# Nanobody mutations against a DUF7674 domain-containing protein

The target is a DUF7674 domain-containing protein from Alteromonadales.

Target sequence: MSKIVIRRFLKDITQHFPEAVPLMEQHEKWAYTSRFEAFSELTNQAFNSGDIDKAIAYLNYMSDKFESASGIEAEYIDVYYVEHLFFSCTTQGIDLGWSLVPKNLQQLYINFHGLAPNKKL

Starting nanobody, numbered sequentially along the chain: QVQLVESGGGLVQAGGSLRLSCAASGITVSSYTMAWYRQDPGKQRALVARINKKGKTNYDDSVKGRFTISRDNAKNTVHLQMNSLKPEDTAVYYCNAMDYQLQVQYWGQGTQVTVSS

Here is the predicted structure of the unmutated complex.
Amino acid sequence: MSKIVIRRFLKDITQHFPEAVPLMEQHEKWAYTSRFEAFSELTNQAFNSGDIDKAIAYLNYMSDKFESASGIEAEYIDVYYVEHLFFSCTTQGIDLGWSLVPKNLQQLYINFHGLAPNKKL
Amino acid sequence: QVQLVESGGGLVQAGGSLRLSCAASGITVSSYTMAWYRQDPGKQRALVARINKKGKTNYDDSVKGRFTISRDNAKNTVHLQMNSLKPEDTAVYYCNAMDYQLQVQYWGQGTQVTVSS
Repeated sequence: MSKIVIRRFLKDITQHFPEAVPLMEQHEKWAYTSRFEAFSELTNQAFNSGDIDKAIAYLNYMSDKFESASGIEAEYIDVYYVEHLFFSCTTQGIDLGWSLVPKNLQQLYINFHGLAPNKKL
Repeated sequence: QVQLVESGGGLVQAGGSLRLSCAASGITVSSYTMAWYRQDPGKQRALVARINKKGKTNYDDSVKGRFTISRDNAKNTVHLQMNSLKPEDTAVYYCNAMDYQLQVQYWGQGTQVTVSS
């Protein structure tokens, strides 16, 4: 029941981090992938604003979830959280934020993007 | 000048099929992450399907098994095959191109899909 698992995951995010609700509610309830990516955007906003405490809390929550994730949960963290990290970030937000990302999430990021976000091709 | 031009939308009965096309100019579709989004009134655009530069696809759970995204590099187009359509699929559908490293996105003008019961 992949829908139930992801619905519970989205609910757990909003229970831990109520500030995610306004961003998630910009999307319809059926749009699980977009609602999940909204939490990645919230993390990016924390990088850009220099809110280190929130950034660390969001990242550690997702890092812990990834360590215990089932197949669909691991896919959502990989594709809809980590792939989107740093997309809307300033150079300062990237420089601040990359060192805060736990190693398991850093590895997912590099596996997809090929390099850290603060490196240039 | 980058342009993404959608076509293939329209009115269809529930259970029917449509094929959306996105013709790109000014970019090479194989060099971008290409996607289809939809927009419902009063909401932000939501991901429907995505195909990355290596050809890996991802789908929102609401469309898995019914929709297929594909890329034609020779024609520089992206397609969304929409099967087993439901009234809930009614929306404006947008083509999107994204490059994560350059931090750029491009959007089409959208095409209306209306599924009647």

All structures and effects on binding described here are computed predictions, not laboratory measurements.

## Q103E

In the starting design, the first parent, Q103 of CDR3 rests on target F87 and hydrogen-bonds to the backbone of target F86 and C89. Glutamate here is expected to hurt binding greatly. E103 trades those contacts for a salt bridge with target K120, while binder R50 switches from target E37 to E83. The new ion pair probably cannot make up for the lost packing and hydrogen bonds.

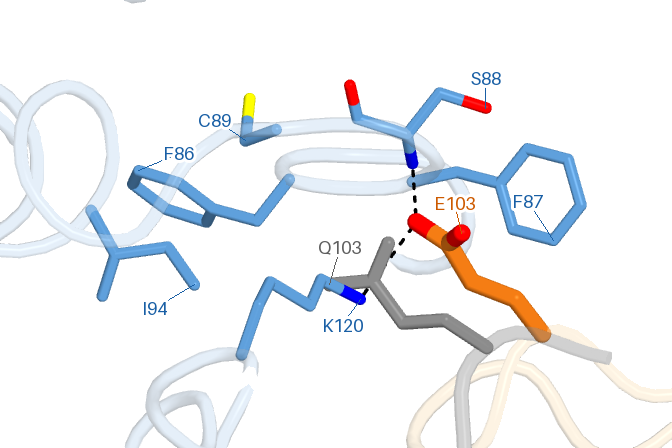
Q103E near target F86, F87, C89 and K120, with the old side chain in gray, the new one in orange and target residues in blue. In every panel, a dashed line is a polar contact in that particular model; only those that persist from model to model count as bonds in the text.

## M98I/Q103Y

Both M98 and Q103 of CDR3 lie against target F87. This pair is expected to help, and the mutant becomes the parent. Both new residues still touch F87, and Y103 also reaches target I94 and K120 and hydrogen-bonds to the backbone of target N118. The ring's wider reach is a plausible cause, although neither mutation is made alone.

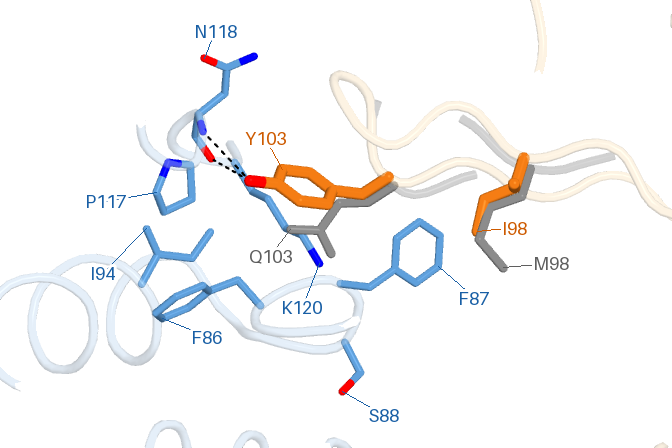
M98I/Q103Y with target F87, I94, N118 and K120.

## I98P/Y103Q

This mutant puts proline in place of I98, which contacts target F87, and returns Y103 to glutamine. It is expected to hurt badly. P98 has no stable contact, and Q103 bonds to the backbone of target F86 and S88 without the tyrosine's packing. Binder R50 again moves from target E37 to E83. Uncovering F87 is a likely cost, and proline may also distort the loop.

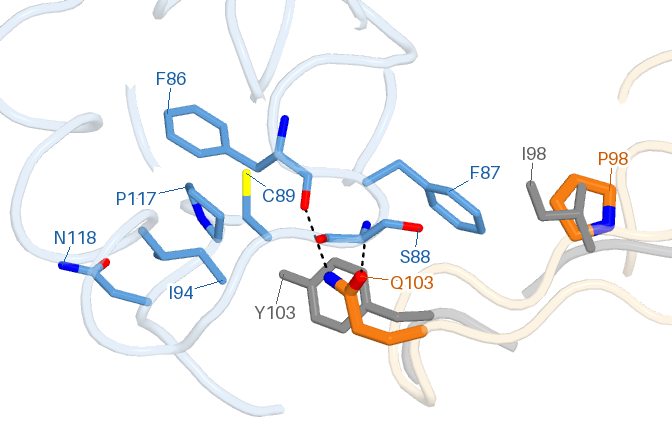
I98P/Y103Q beside target F86, F87, S88 and I94.

## Q105N

Q105, another CDR3 residue against target F87, is shortened by one methylene. The change is expected to hurt severely. The mutant cannot be placed reliably on the target, so the idea that asparagine is too short to reach F87 remains an inference.

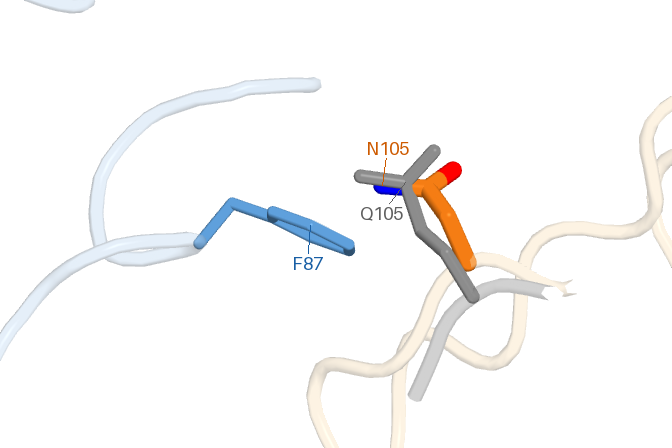
Q105N next to target F87.

## N58I/Y59H

In CDR2, N58 contacts target V79, and Y59 grazes target T33 and Y80. Together the mutations are expected to hurt substantially. I58 touches both V79 and Y80, but H59 has no lasting contact. In the framework, Q44 gains a hydrogen bond to target Q26, while K43 loses target H27 and D60 loses target W30 and Y32. These losses may outweigh the added contacts.

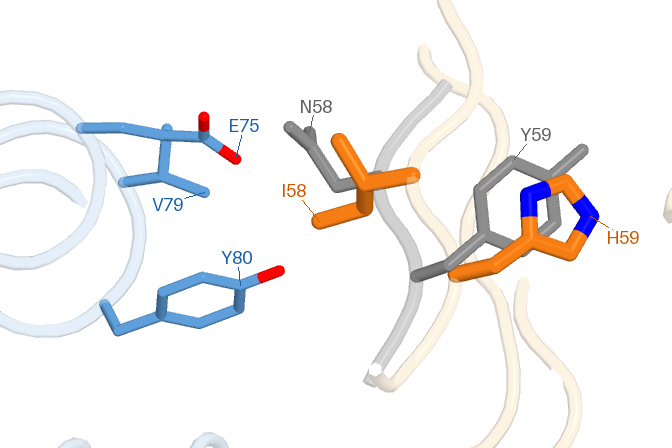
N58I/Y59H with target E75, V79 and Y80.

## R50Y/Y103D

R50 of CDR2 forms a salt bridge with target E37, and Y103 lies against target F87, I94 and K120. Replacing both is expected to hurt greatly, and no dependable binding mode emerges. Tyrosine cannot form the ion pair and aspartate lacks a ring's packing surface, so either mutation could be responsible.

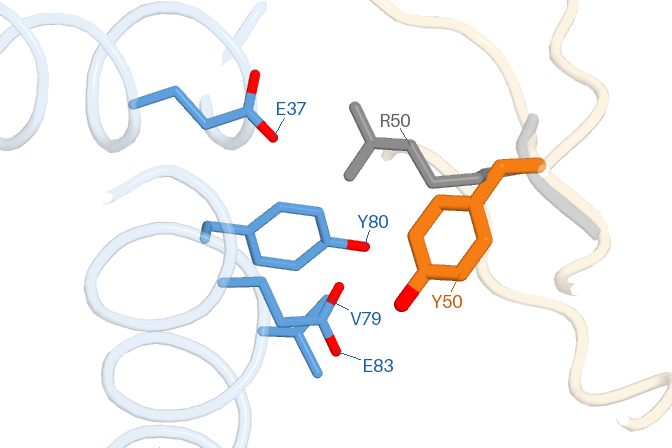
R50Y overlaid on the parent's pose, near target E37, V79, Y80 and E83.

## Y103S

Here Y103 alone is changed, removing the ring that meets target F87, I94 and K120. Serine is expected to hurt considerably. It keeps only the F87 contact and loses the hydrogen bond to target N118. With I98 unchanged, this shows that the tyrosine itself matters to the prediction, probably through its reach beyond F87.

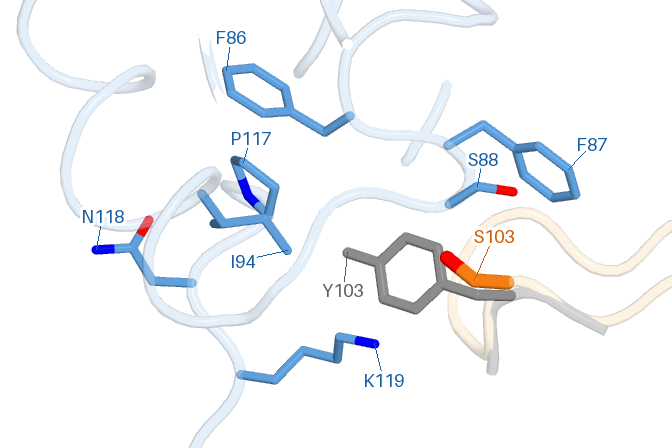
Y103S with target F87, I94 and N118.

## I98R/Y100T

I98 touches target F87, and Y100, also in CDR3, sits against target F87, F112 and H113. The double mutation is expected to hurt badly and leaves the binder's position uncertain. A charge beside F87 and a smaller, polar residue at 100 both seem poorly suited to this aromatic patch.

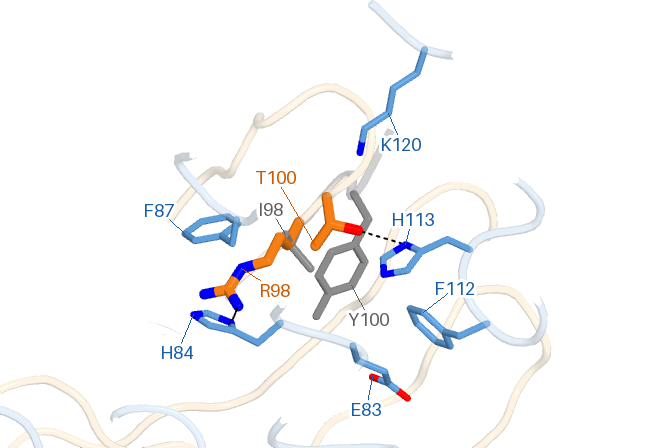
I98R/Y100T near target F87, F112 and H113.

## I98G/Y103H

I98 and Y103, which share target F87, become glycine and histidine. This is expected to hurt binding severely, and the modelled complex is too uncertain to yield contacts. Glycine removes a hydrophobic side chain and histidine has less reach than tyrosine, so packing around F87 probably suffers.

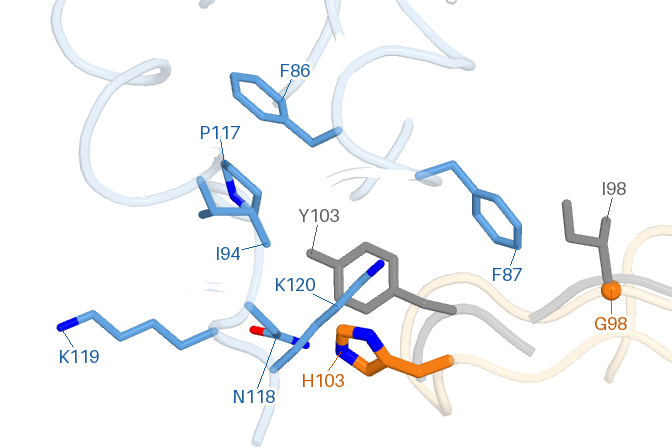
I98G/Y103H overlaid on the parent's pose, with target F87, I94, N118 and K120.

## R50F/N52S

In CDR2, R50 pairs with target E37, while N52 only brushes target F112. The two mutations are expected to hurt greatly, with no reliable placement of the binder. Loss of the positive charge near target E37 and E83 is a reasonable explanation, though N52S may contribute.

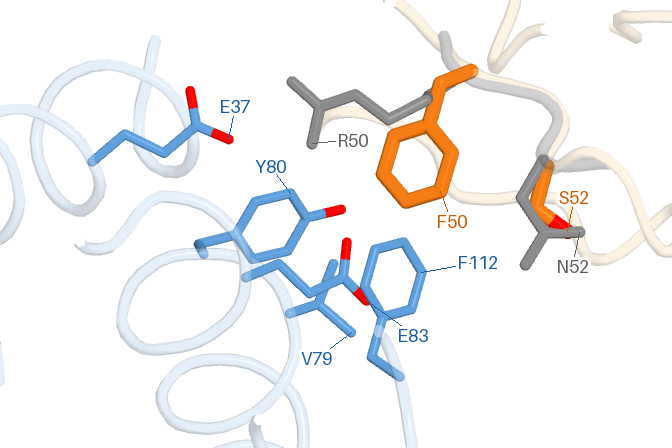
R50F/N52S overlaid on the parent's pose, with target E37, E83 and F112.

## N52M/Y100T

N52 lies at the edge of target F112, which Y100 contacts along with target F87 and H113. Methionine and threonine here are expected to hurt substantially. The prediction gives no trustworthy contacts. Y100T has now appeared in two poor mutants, which casts suspicion on it without isolating it.

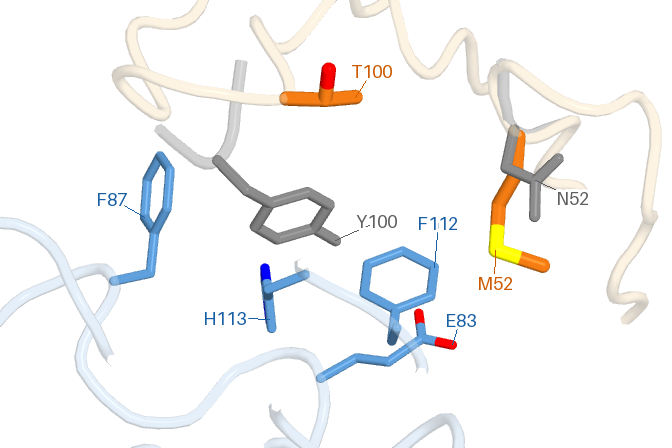
N52M/Y100T overlaid on the parent's pose, with target F87, F112 and H113.

## Y100I

A branched aliphatic side chain replaces the Y100 ring against target F87, F112 and H113. It is expected to make little difference, and the parent is kept. I100 contacts target E83, H84, F87 and H113. Binder N52 takes up F112, and binder Q101 touches H113 and hydrogen-bonds to target Y109. Hydrophobic bulk, with support from neighbors, can apparently stand in for the ring.

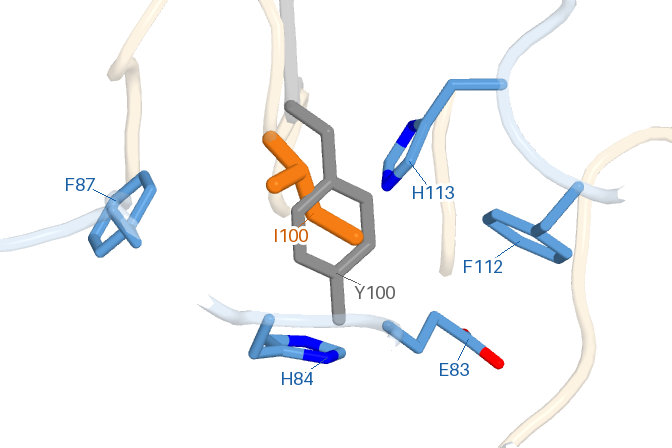
Y100I among target E83, H84, F87, F112 and H113.

## N58Y/Q101Y

N58 rests on target V79, and the backbone of CDR3 residue Q101 hydrogen-bonds to target N118. Tyrosines at both sites are expected to hurt badly. The binder's orientation becomes uncertain, so contacts cannot explain the result, although crowding by either ring is possible.

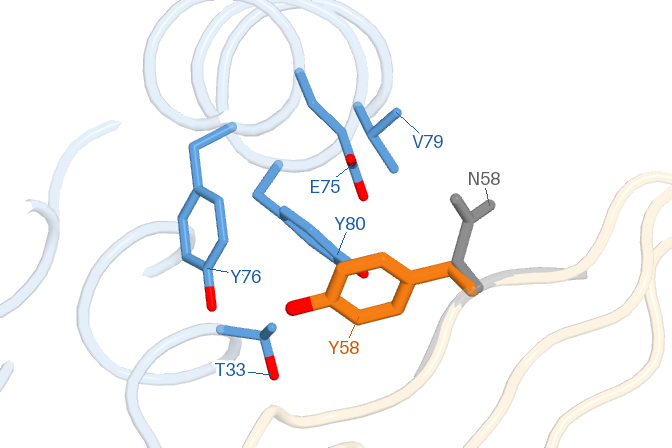
N58Y overlaid on the parent's pose, near target E75, Y76, V79 and Y80.

## I98F/Y100F

Phenylalanine replaces both I98 and Y100, two of the residues around target F87. The mutant is expected to hurt binding greatly and has no well-defined complex. Hydrophobic character alone seems insufficient: F98 may be too bulky, whereas the tolerance of Y100I suggests that the hydroxyl at 100 is dispensable.

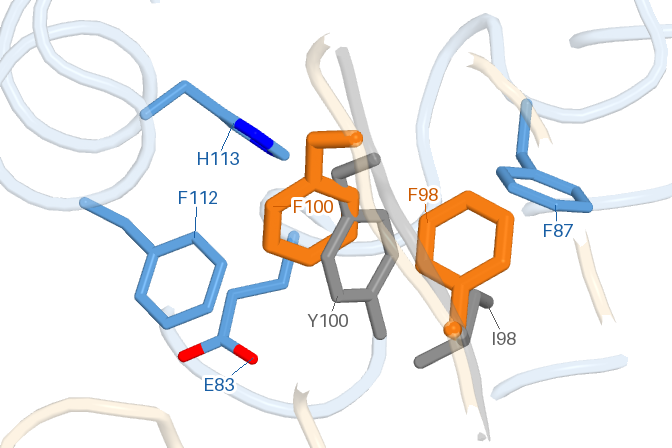
I98F/Y100F overlaid on the parent's pose, with target F87, F112 and H113.

## R50K

R50, the salt-bridge partner of target E37, becomes lysine. This mutation is expected to help and is carried into the new parent. K50 pairs with target E83 instead. Arginine also reaches E83 in two unfavorable mutants, so the change of partner is no guarantee of a gain. The shorter lysine may simply fit this site better.

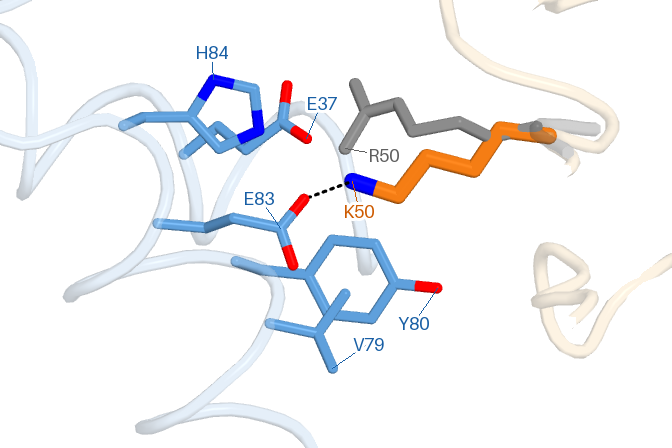
R50K with target E37, E83 and H84.

## T33L

Binder T33, in CDR1, makes only glancing contact with target F112. Leucine is expected to neither help nor hurt, and it is not kept. L33 skims target E83 and F112, and binder Y100 gains contact with E83. The position is probably too peripheral for this change to matter.

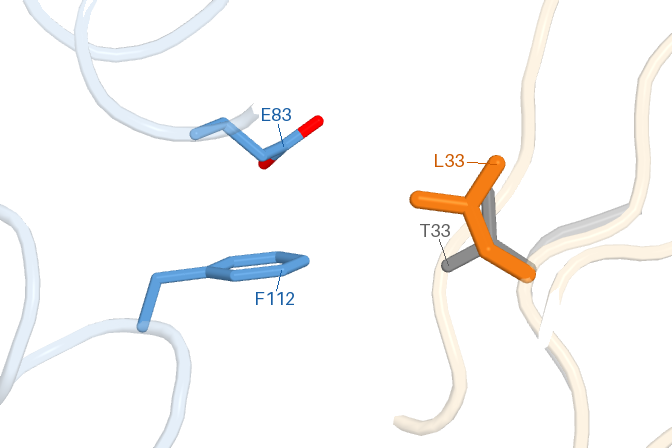
Binder mutation T33L near target E83 and F112.

## K56R/Y59T

In CDR2, K56 has no stable target contact, and Y59 lightly touches target T33 and Y80. The pair is expected to help, and both mutations are kept. R56 still has no steady partner and T59 only grazes Y80, so their own contacts do not explain the gain. The effect may be indirect: in the framework, D40 gains a hydrogen bond to target W30, D60 packs against target Y32, and D61 meets target I6.

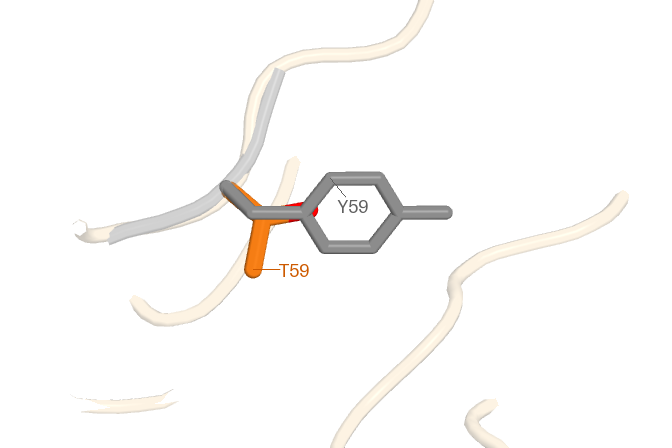
Y59T, with no target residue close enough to be drawn.

## R50K/K56R/Y59T/M98I/Q103Y

The best design combines these five mutations, which together are expected to help binding greatly relative to the starting nanobody. Its interface is predicted with confidence.

Final sequence: QVQLVESGGGLVQAGGSLRLSCAASGITVSSYTMAWYRQDPGKQRALVAKINKKGRTNTDDSVKGRFTISRDNAKNTVHLQMNSLKPEDTAVYYCNAIDYQLYVQYWGQGTQVTVSS

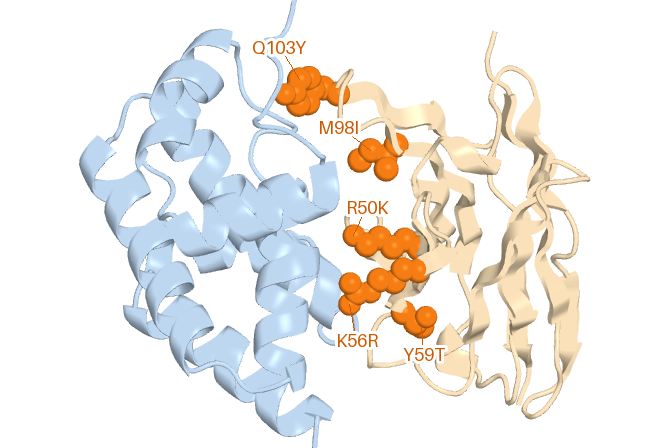
The final complex, with the target in pale blue, the binder in pale orange and side chains that differ from the start as orange spheres.

## What the predictions favor

The predictions favor a CDR3 that surrounds target F87 with binder positions 98, 100, 103 and 105. Tyrosine is the best residue tried at 103, where it extends to target I94, N118 and K120. Position 98 suits a medium-sized hydrophobic residue such as isoleucine, 100 accepts tyrosine or isoleucine, and 105 prefers glutamine to the shorter asparagine.

In CDR2, they favor a positive charge at 50, preferably lysine, which in the final design pairs with target E83 and hydrogen-bonds to target H84. Binder N58 is best retained beside target E75 and V79. The framework supplies another broad surface: binder R38, D40, K43 to L47 and D60 to S62 engage target residues from E25 to S34, along with I6, Y76 and Y80. These framework residues are never mutated, so their preferences are unknown, but their contacts shift with mutations in CDR2.

The predictions disfavor glutamate or serine at 103. Other changes to avoid are known only from double mutants, so their individual costs are uncertain: proline, glycine, arginine or phenylalanine at 98, threonine at 100, aspartate or histidine at 103, aromatic residues at 50, and isoleucine or tyrosine at 58.